# Shaping a nanobody against tRNA-specific adenosine deaminase

The target is tRNA-specific adenosine deaminase: MDDAFYMREALAEARLALSCGEIPVGAVVACGDRIIGRGHNTRSLGNSPLGHAELNALSDAAKKINSWRFDDCHIYVTLEPCVMCSGALVQCRVGRIVFGAEDPKAGGCASLYEIPHDPRMSHRCEVTGGVLAAECAELLRKFFEARRKTR

The starting nanobody, numbered sequentially along its chain: QVQLVESGGGMVQPGGSLRLSCAASGFTSNIKAMSWVRRAPGKGPEWVSTINLSDGDTSYADSVKGRFTISRDNAKNTLYLQMNSLKPEDTALYYCTAVEFELDGGEEEAIAYWGQGTQVTVSS

Every gain, loss and neutral effect described here, like every structure, is computed rather than measured.

## CDR3 and CDR2 against the target's helices

The first step, L103F in the binder's CDR3 loop, is predicted to leave binding about the same. Leucine rests against the target's T150 and R151, whereas phenylalanine finds no lasting partner. Losing that packing at no apparent cost suggests it contributes little. The starting sequence remains the best design so far.

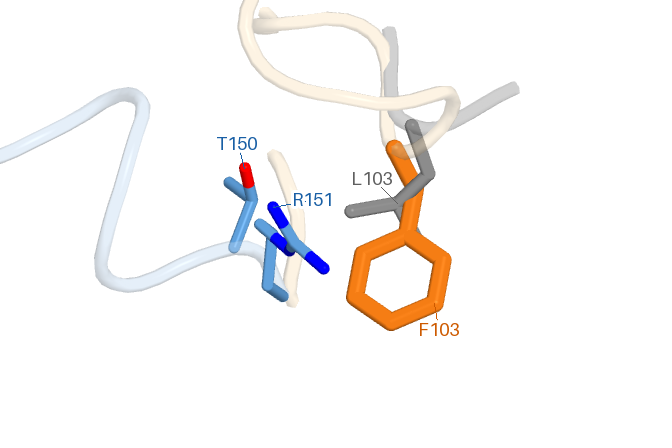
L103F beside target T150 and R151, with the old side chain in gray, the new one in orange and target residues in blue. Dashes in these pictures mark polar contacts in a single prediction; the description keeps to bonds found in a majority of the models.

T97H, at the base of CDR3, is predicted to bind far more weakly. Threonine only grazes the target's S19, and with histidine the model cannot place the nanobody reliably. There are no new contacts to interpret, but a rigid ring may need more room than this spot offers. T97 stays.

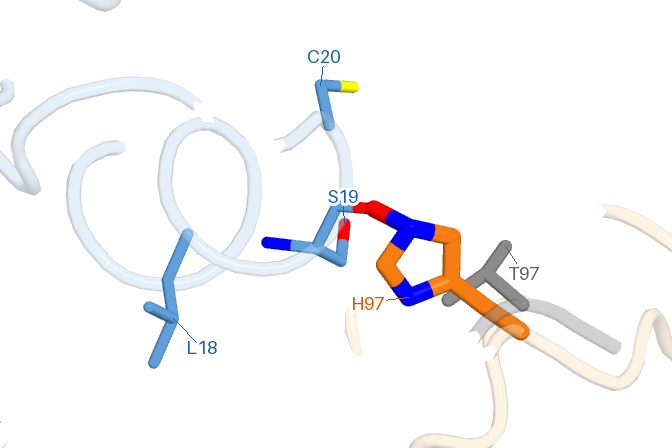
T97H with target residues L18, S19 and C20.

In CDR2, S59R is strongly disfavored by the calculation. The original serine forms a hydrogen bond with the target's R15, while the variant has no dependable binding arrangement. Arginine would bring a long, positive side chain up to another one, so repulsion and crowding are both plausible causes. Serine is kept.

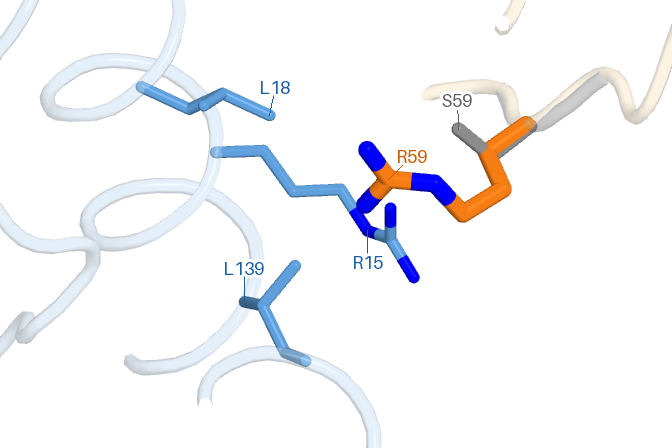
S59R laid onto the earlier design's pose, near target R15, L18 and L139.

Back in CDR3, E102I is expected to enhance affinity. The glutamate has no stable contact, and isoleucine just brushes the target's T150. Further along the loop, a backbone hydrogen bond to target R147 passes from binder E107 to E108, which also bonds to the backbone of target R148. The benefit may therefore come from how the loop settles. This variant becomes the best design so far.

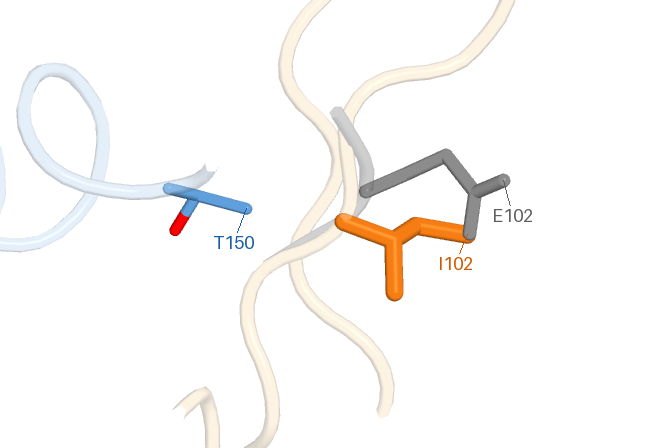
E102I next to the target's T150.

## The contacts around target C20 and T150

The next step combines F101D and A112H, both in CDR3, and is predicted to diminish binding sharply. Binder F101 lies across target F143, A146, R147 and T150, with a backbone hydrogen bond to T150, while binder A112 sits against target C20. The variant yields no trustworthy complex. Swapping a broad hydrophobic ring for a small charge could be responsible, as could enlarging the alanine, and neither replacement is kept.

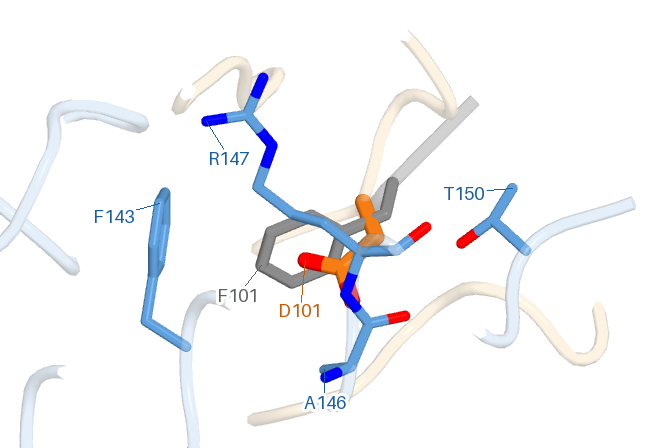
F101D laid onto the earlier design's pose, with target F143, A146, R147 and T150.

Pairing N30Q in CDR1 with A112L in CDR3 is predicted to be very harmful. Beforehand, N30 touches the target's T150 and A112 its C20; afterward, the nanobody's placement is uncertain. Leucine preserves alanine's nonpolar character but adds considerable bulk, which may not fit. The longer glutamine cannot be ruled out as a cause, and the pair is dropped.

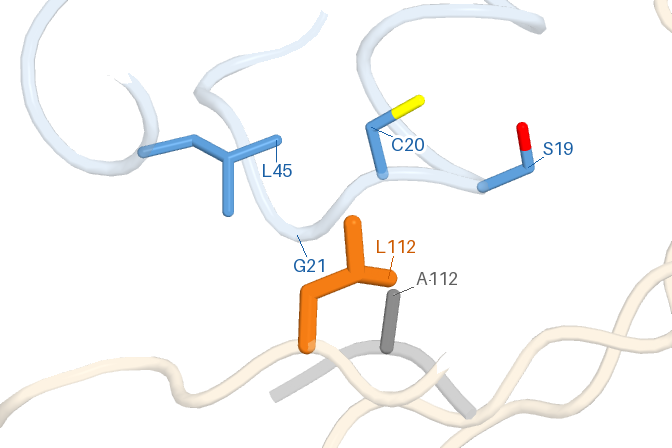
A112L among target residues S19, C20, G21 and L45.

T97Y, in CDR3, is expected to reduce affinity greatly. In place of threonine's light touch on target S19, there is no convincing docked structure. Tyrosine and histidine differ chemically yet fare alike here, which suggests that their bulky rings are the problem. The design keeps its threonine.

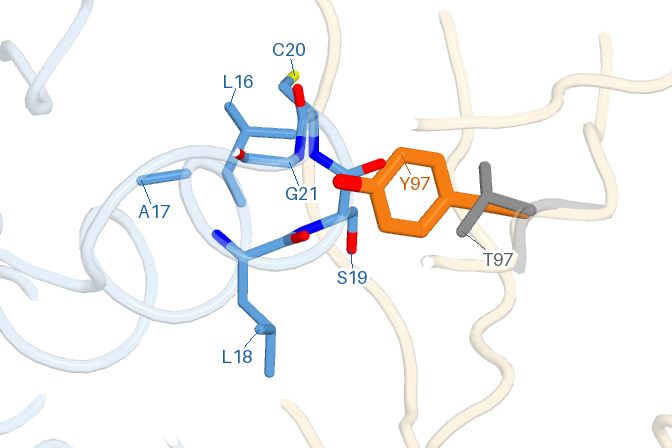
T97Y laid onto the earlier design's pose, alongside target residues L16 through G21.

Removing a CDR3 side chain with L103G is predicted to be harmless, though no help. In the best design so far, leucine only skims target T150, and glycine makes similarly faint contact with T150 and R151. Binder E108 also loses its hydrogen bond to the backbone of target R148. With both phenylalanine and glycine tolerated, side-chain size seems to matter little here. L103 remains.

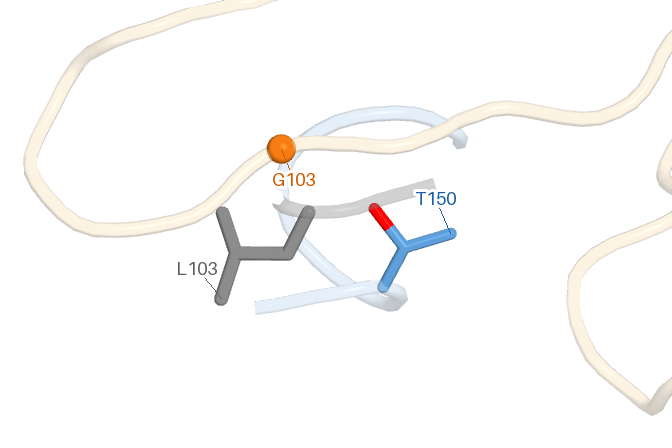
L103G beside the target's T150.

The calculation heavily disfavors A112N, made alone in CDR3. Alanine's methyl group nestles against target C20, and the larger, polar asparagine leaves the complex without a reliable model. A change at this position is thus enough to do the damage unaided. All three residues tried here are bigger than alanine, consistent with a tight space, and A112 is retained.

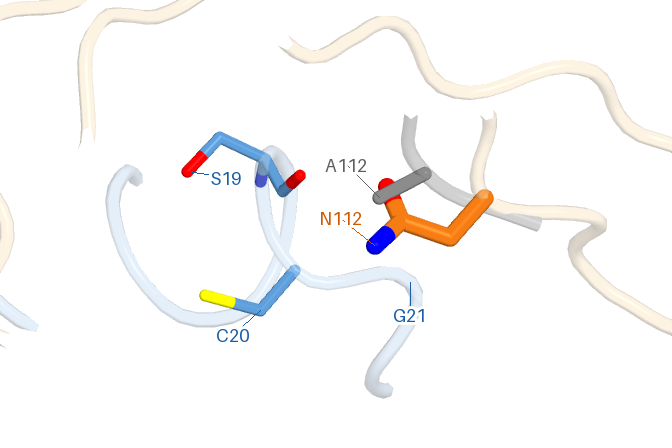
A112N with target S19, C20 and G21.

## CDR2's polar contacts and CDR3's packing surface

D55E, in CDR2, is predicted to bind about as tightly as the best design so far. Aspartate forms a salt bridge with the target's K142, while the longer glutamate keeps the charge but holds no consistent contact. Binder F101 also slips off target T150. This particular salt bridge appears dispensable, at least with glutamate present, but nothing is gained and D55 stays.

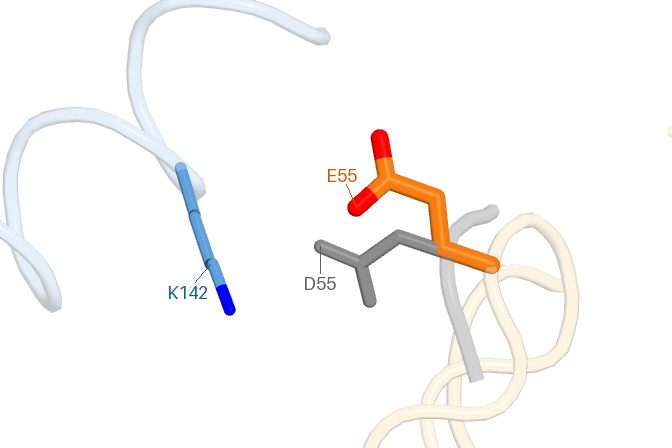
D55E near the target's K142.

Together, S59E in CDR2 and F101Y in CDR3 are predicted to diminish binding. Glutamate trades serine's hydrogen bond to target R15 for packing and a salt bridge, seemingly a good match. Tyrosine covers the same four target residues as phenylalanine but lacks the backbone hydrogen bond to T150, and binder D55 loses its bridge to target K142. The effects cannot be separated, though an attractive new charge pair evidently does not guarantee a better design. Both replacements are set aside.

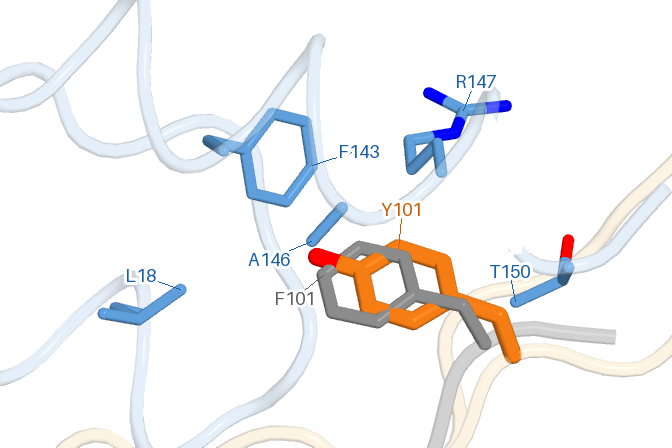
F101Y against target L18, F143, A146, R147 and T150.

With V99F in CDR3, the nanobody is predicted to bind more weakly. Valine fits against the target's S19, whereas phenylalanine reaches to L18 instead. A ring on a leucine is ordinarily a good hydrophobic pairing, but from this position it apparently fails to make up for valine's compact fit. V99 is kept.

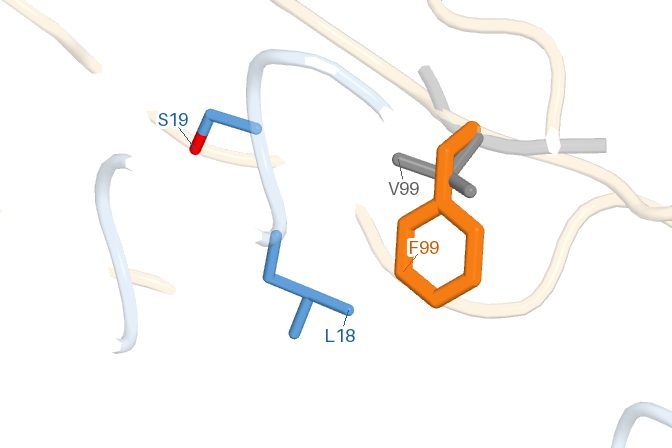
V99F with the target's L18 and S19.

E108V, further along CDR3, is predicted to boost binding substantially. Both residues lean on target R147 and form a backbone hydrogen bond to it. Valine gives up glutamate's packing and hydrogen bond with target R148 and settles against T150. Although an acid might seem ideal near two arginines, the site may prefer a compact group that meets the nonpolar parts of R147 and T150 without the cost of stripping water from a charge. E108V joins E102I in the best design so far.

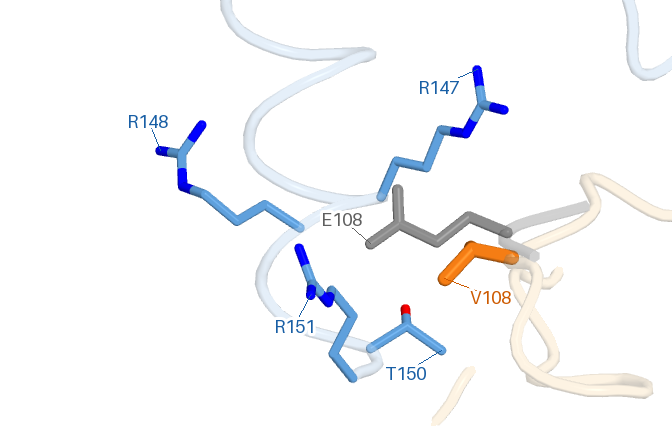
E108V beside target R147, R148, T150 and R151.

In CDR2, D55T is expected to reduce affinity by a wide margin. Threonine loses the salt bridge to target K142 and gains no stable contact, while the binder's framework residue W114 stops packing against target S19. The broken bridge alone is a poor explanation, since D55E loses it harmlessly. Negative charge may matter even without direct contact, or branched threonine may distort the loop. Aspartate remains in place.

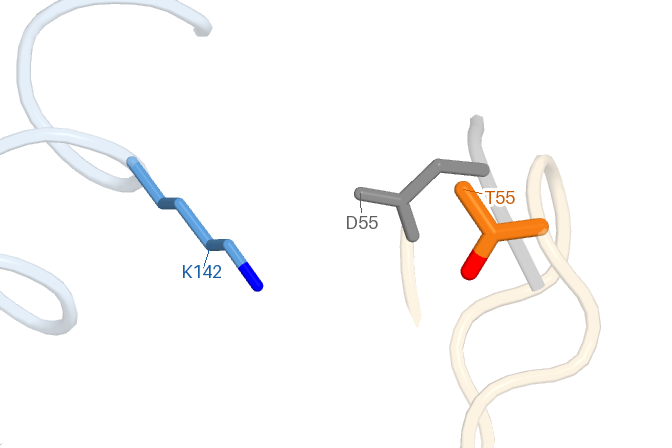
D55T near the target's K142.

## Around target L18, S19 and the C-terminal helix

T97L, at the base of CDR3, is predicted to be harmful. Leucine presses on target S19 more fully than threonine does, and binder S59 gains packing against target R15. However, binder W114 shifts to target C20, losing both its packing on S19 and its hydrogen bond to that residue's backbone. Leucine costs less than either ring does, but it too may be oversized. T97 stays.

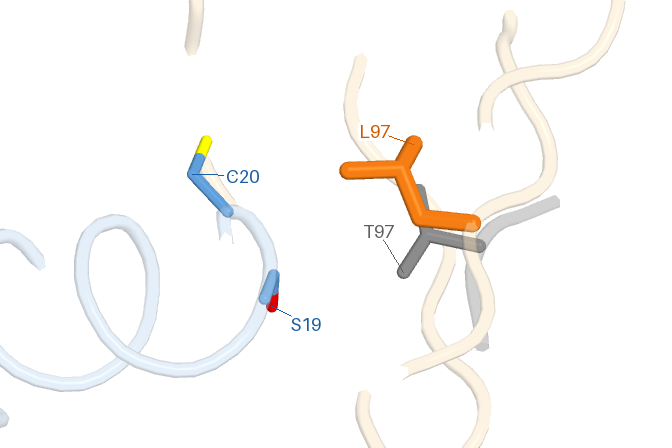
T97L with target S19 and C20.

A step combining A33F in CDR1 with S54D in CDR2 is strongly favored by the calculation. Neither original residue has a lasting contact. Phenylalanine now spans target L18 and A146, linking two helical stretches, and aspartate comes just within reach of the positive K149.

Elsewhere, binder T97 gains a hydrogen bond to the backbone of target S19, and binder V99 adds contact with target G21. The binder's W114 leaves S19 for C20, and its D57 loses a salt bridge to target K142. The new hydrophobic packing is an appealing explanation, but neither replacement is tested alone, so the credit belongs to the pair. Both enter the best design so far.

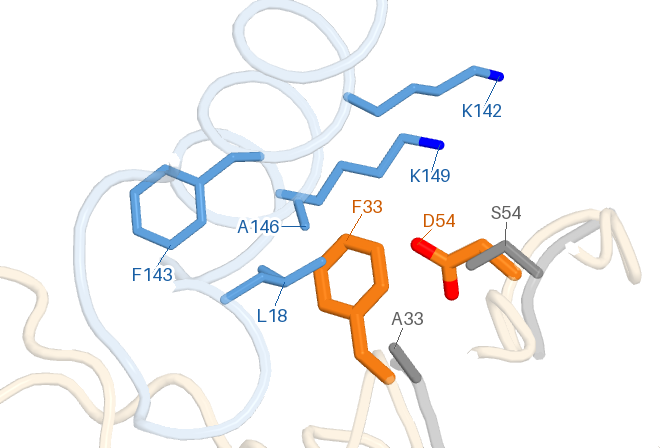
A33F and S54D with target L18, K142, F143, A146 and K149.

I31T in CDR1 plus V108T in CDR3 is predicted to make little difference to binding. Position 31 has no persistent target contact with either side chain. T108, similar in shape to valine, still rests on target R147 and T150, although the backbone hydrogen bond to R147 disappears. This suggests that compact shape matters more here than that bond. Neither replacement is carried forward.

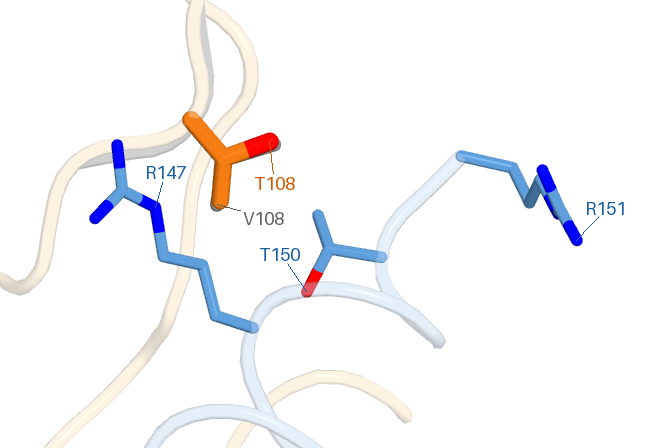
V108T beside target R147, T150 and R151.

## The interface as a whole

The best design overall carries A33F, S54D, E102I and E108V. It is predicted to bind far more tightly than the starting nanobody, and its interface is modelled with confidence.

Its sequence is: QVQLVESGGGMVQPGGSLRLSCAASGFTSNIKFMSWVRRAPGKGPEWVSTINLDDGDTSYADSVKGRFTISRDNAKNTLYLQMNSLKPEDTALYYCTAVEFILDGGEVEAIAYWGQGTQVTVSS

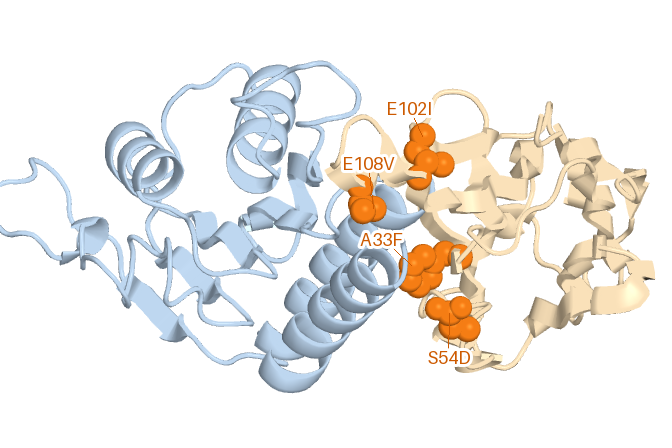
The whole final complex, with the target in pale blue, the binder in pale orange and side chains that differ from the start as orange spheres.

The predictions favor a binder that covers the target's helices with nonpolar side chains. Framework residues V37, P45 and W47 gather around target L16, though no step tests them. Aromatic F101 lies over target F143, A146, R147 and T150, and aromatic F33, favored together with D54, connects target L18 and A146. In CDR3, isoleucine is preferred to glutamate at 102, and a compact, uncharged residue such as valine suits 108.

Around target S19, C20 and G21, the calculation prefers modest side chains: threonine at binder position 97, valine at 99 and alanine at 112. In CDR2, it favors serine at 59 facing target R15 and an acidic residue at 55 near target K142. Binder position 103 is forgiving.

The changes to avoid, on these predictions, are added bulk at 97, 99 or 112, arginine at 59 and threonine at 55. F101 is also best left alone, although both of its replacements are judged only alongside a second change.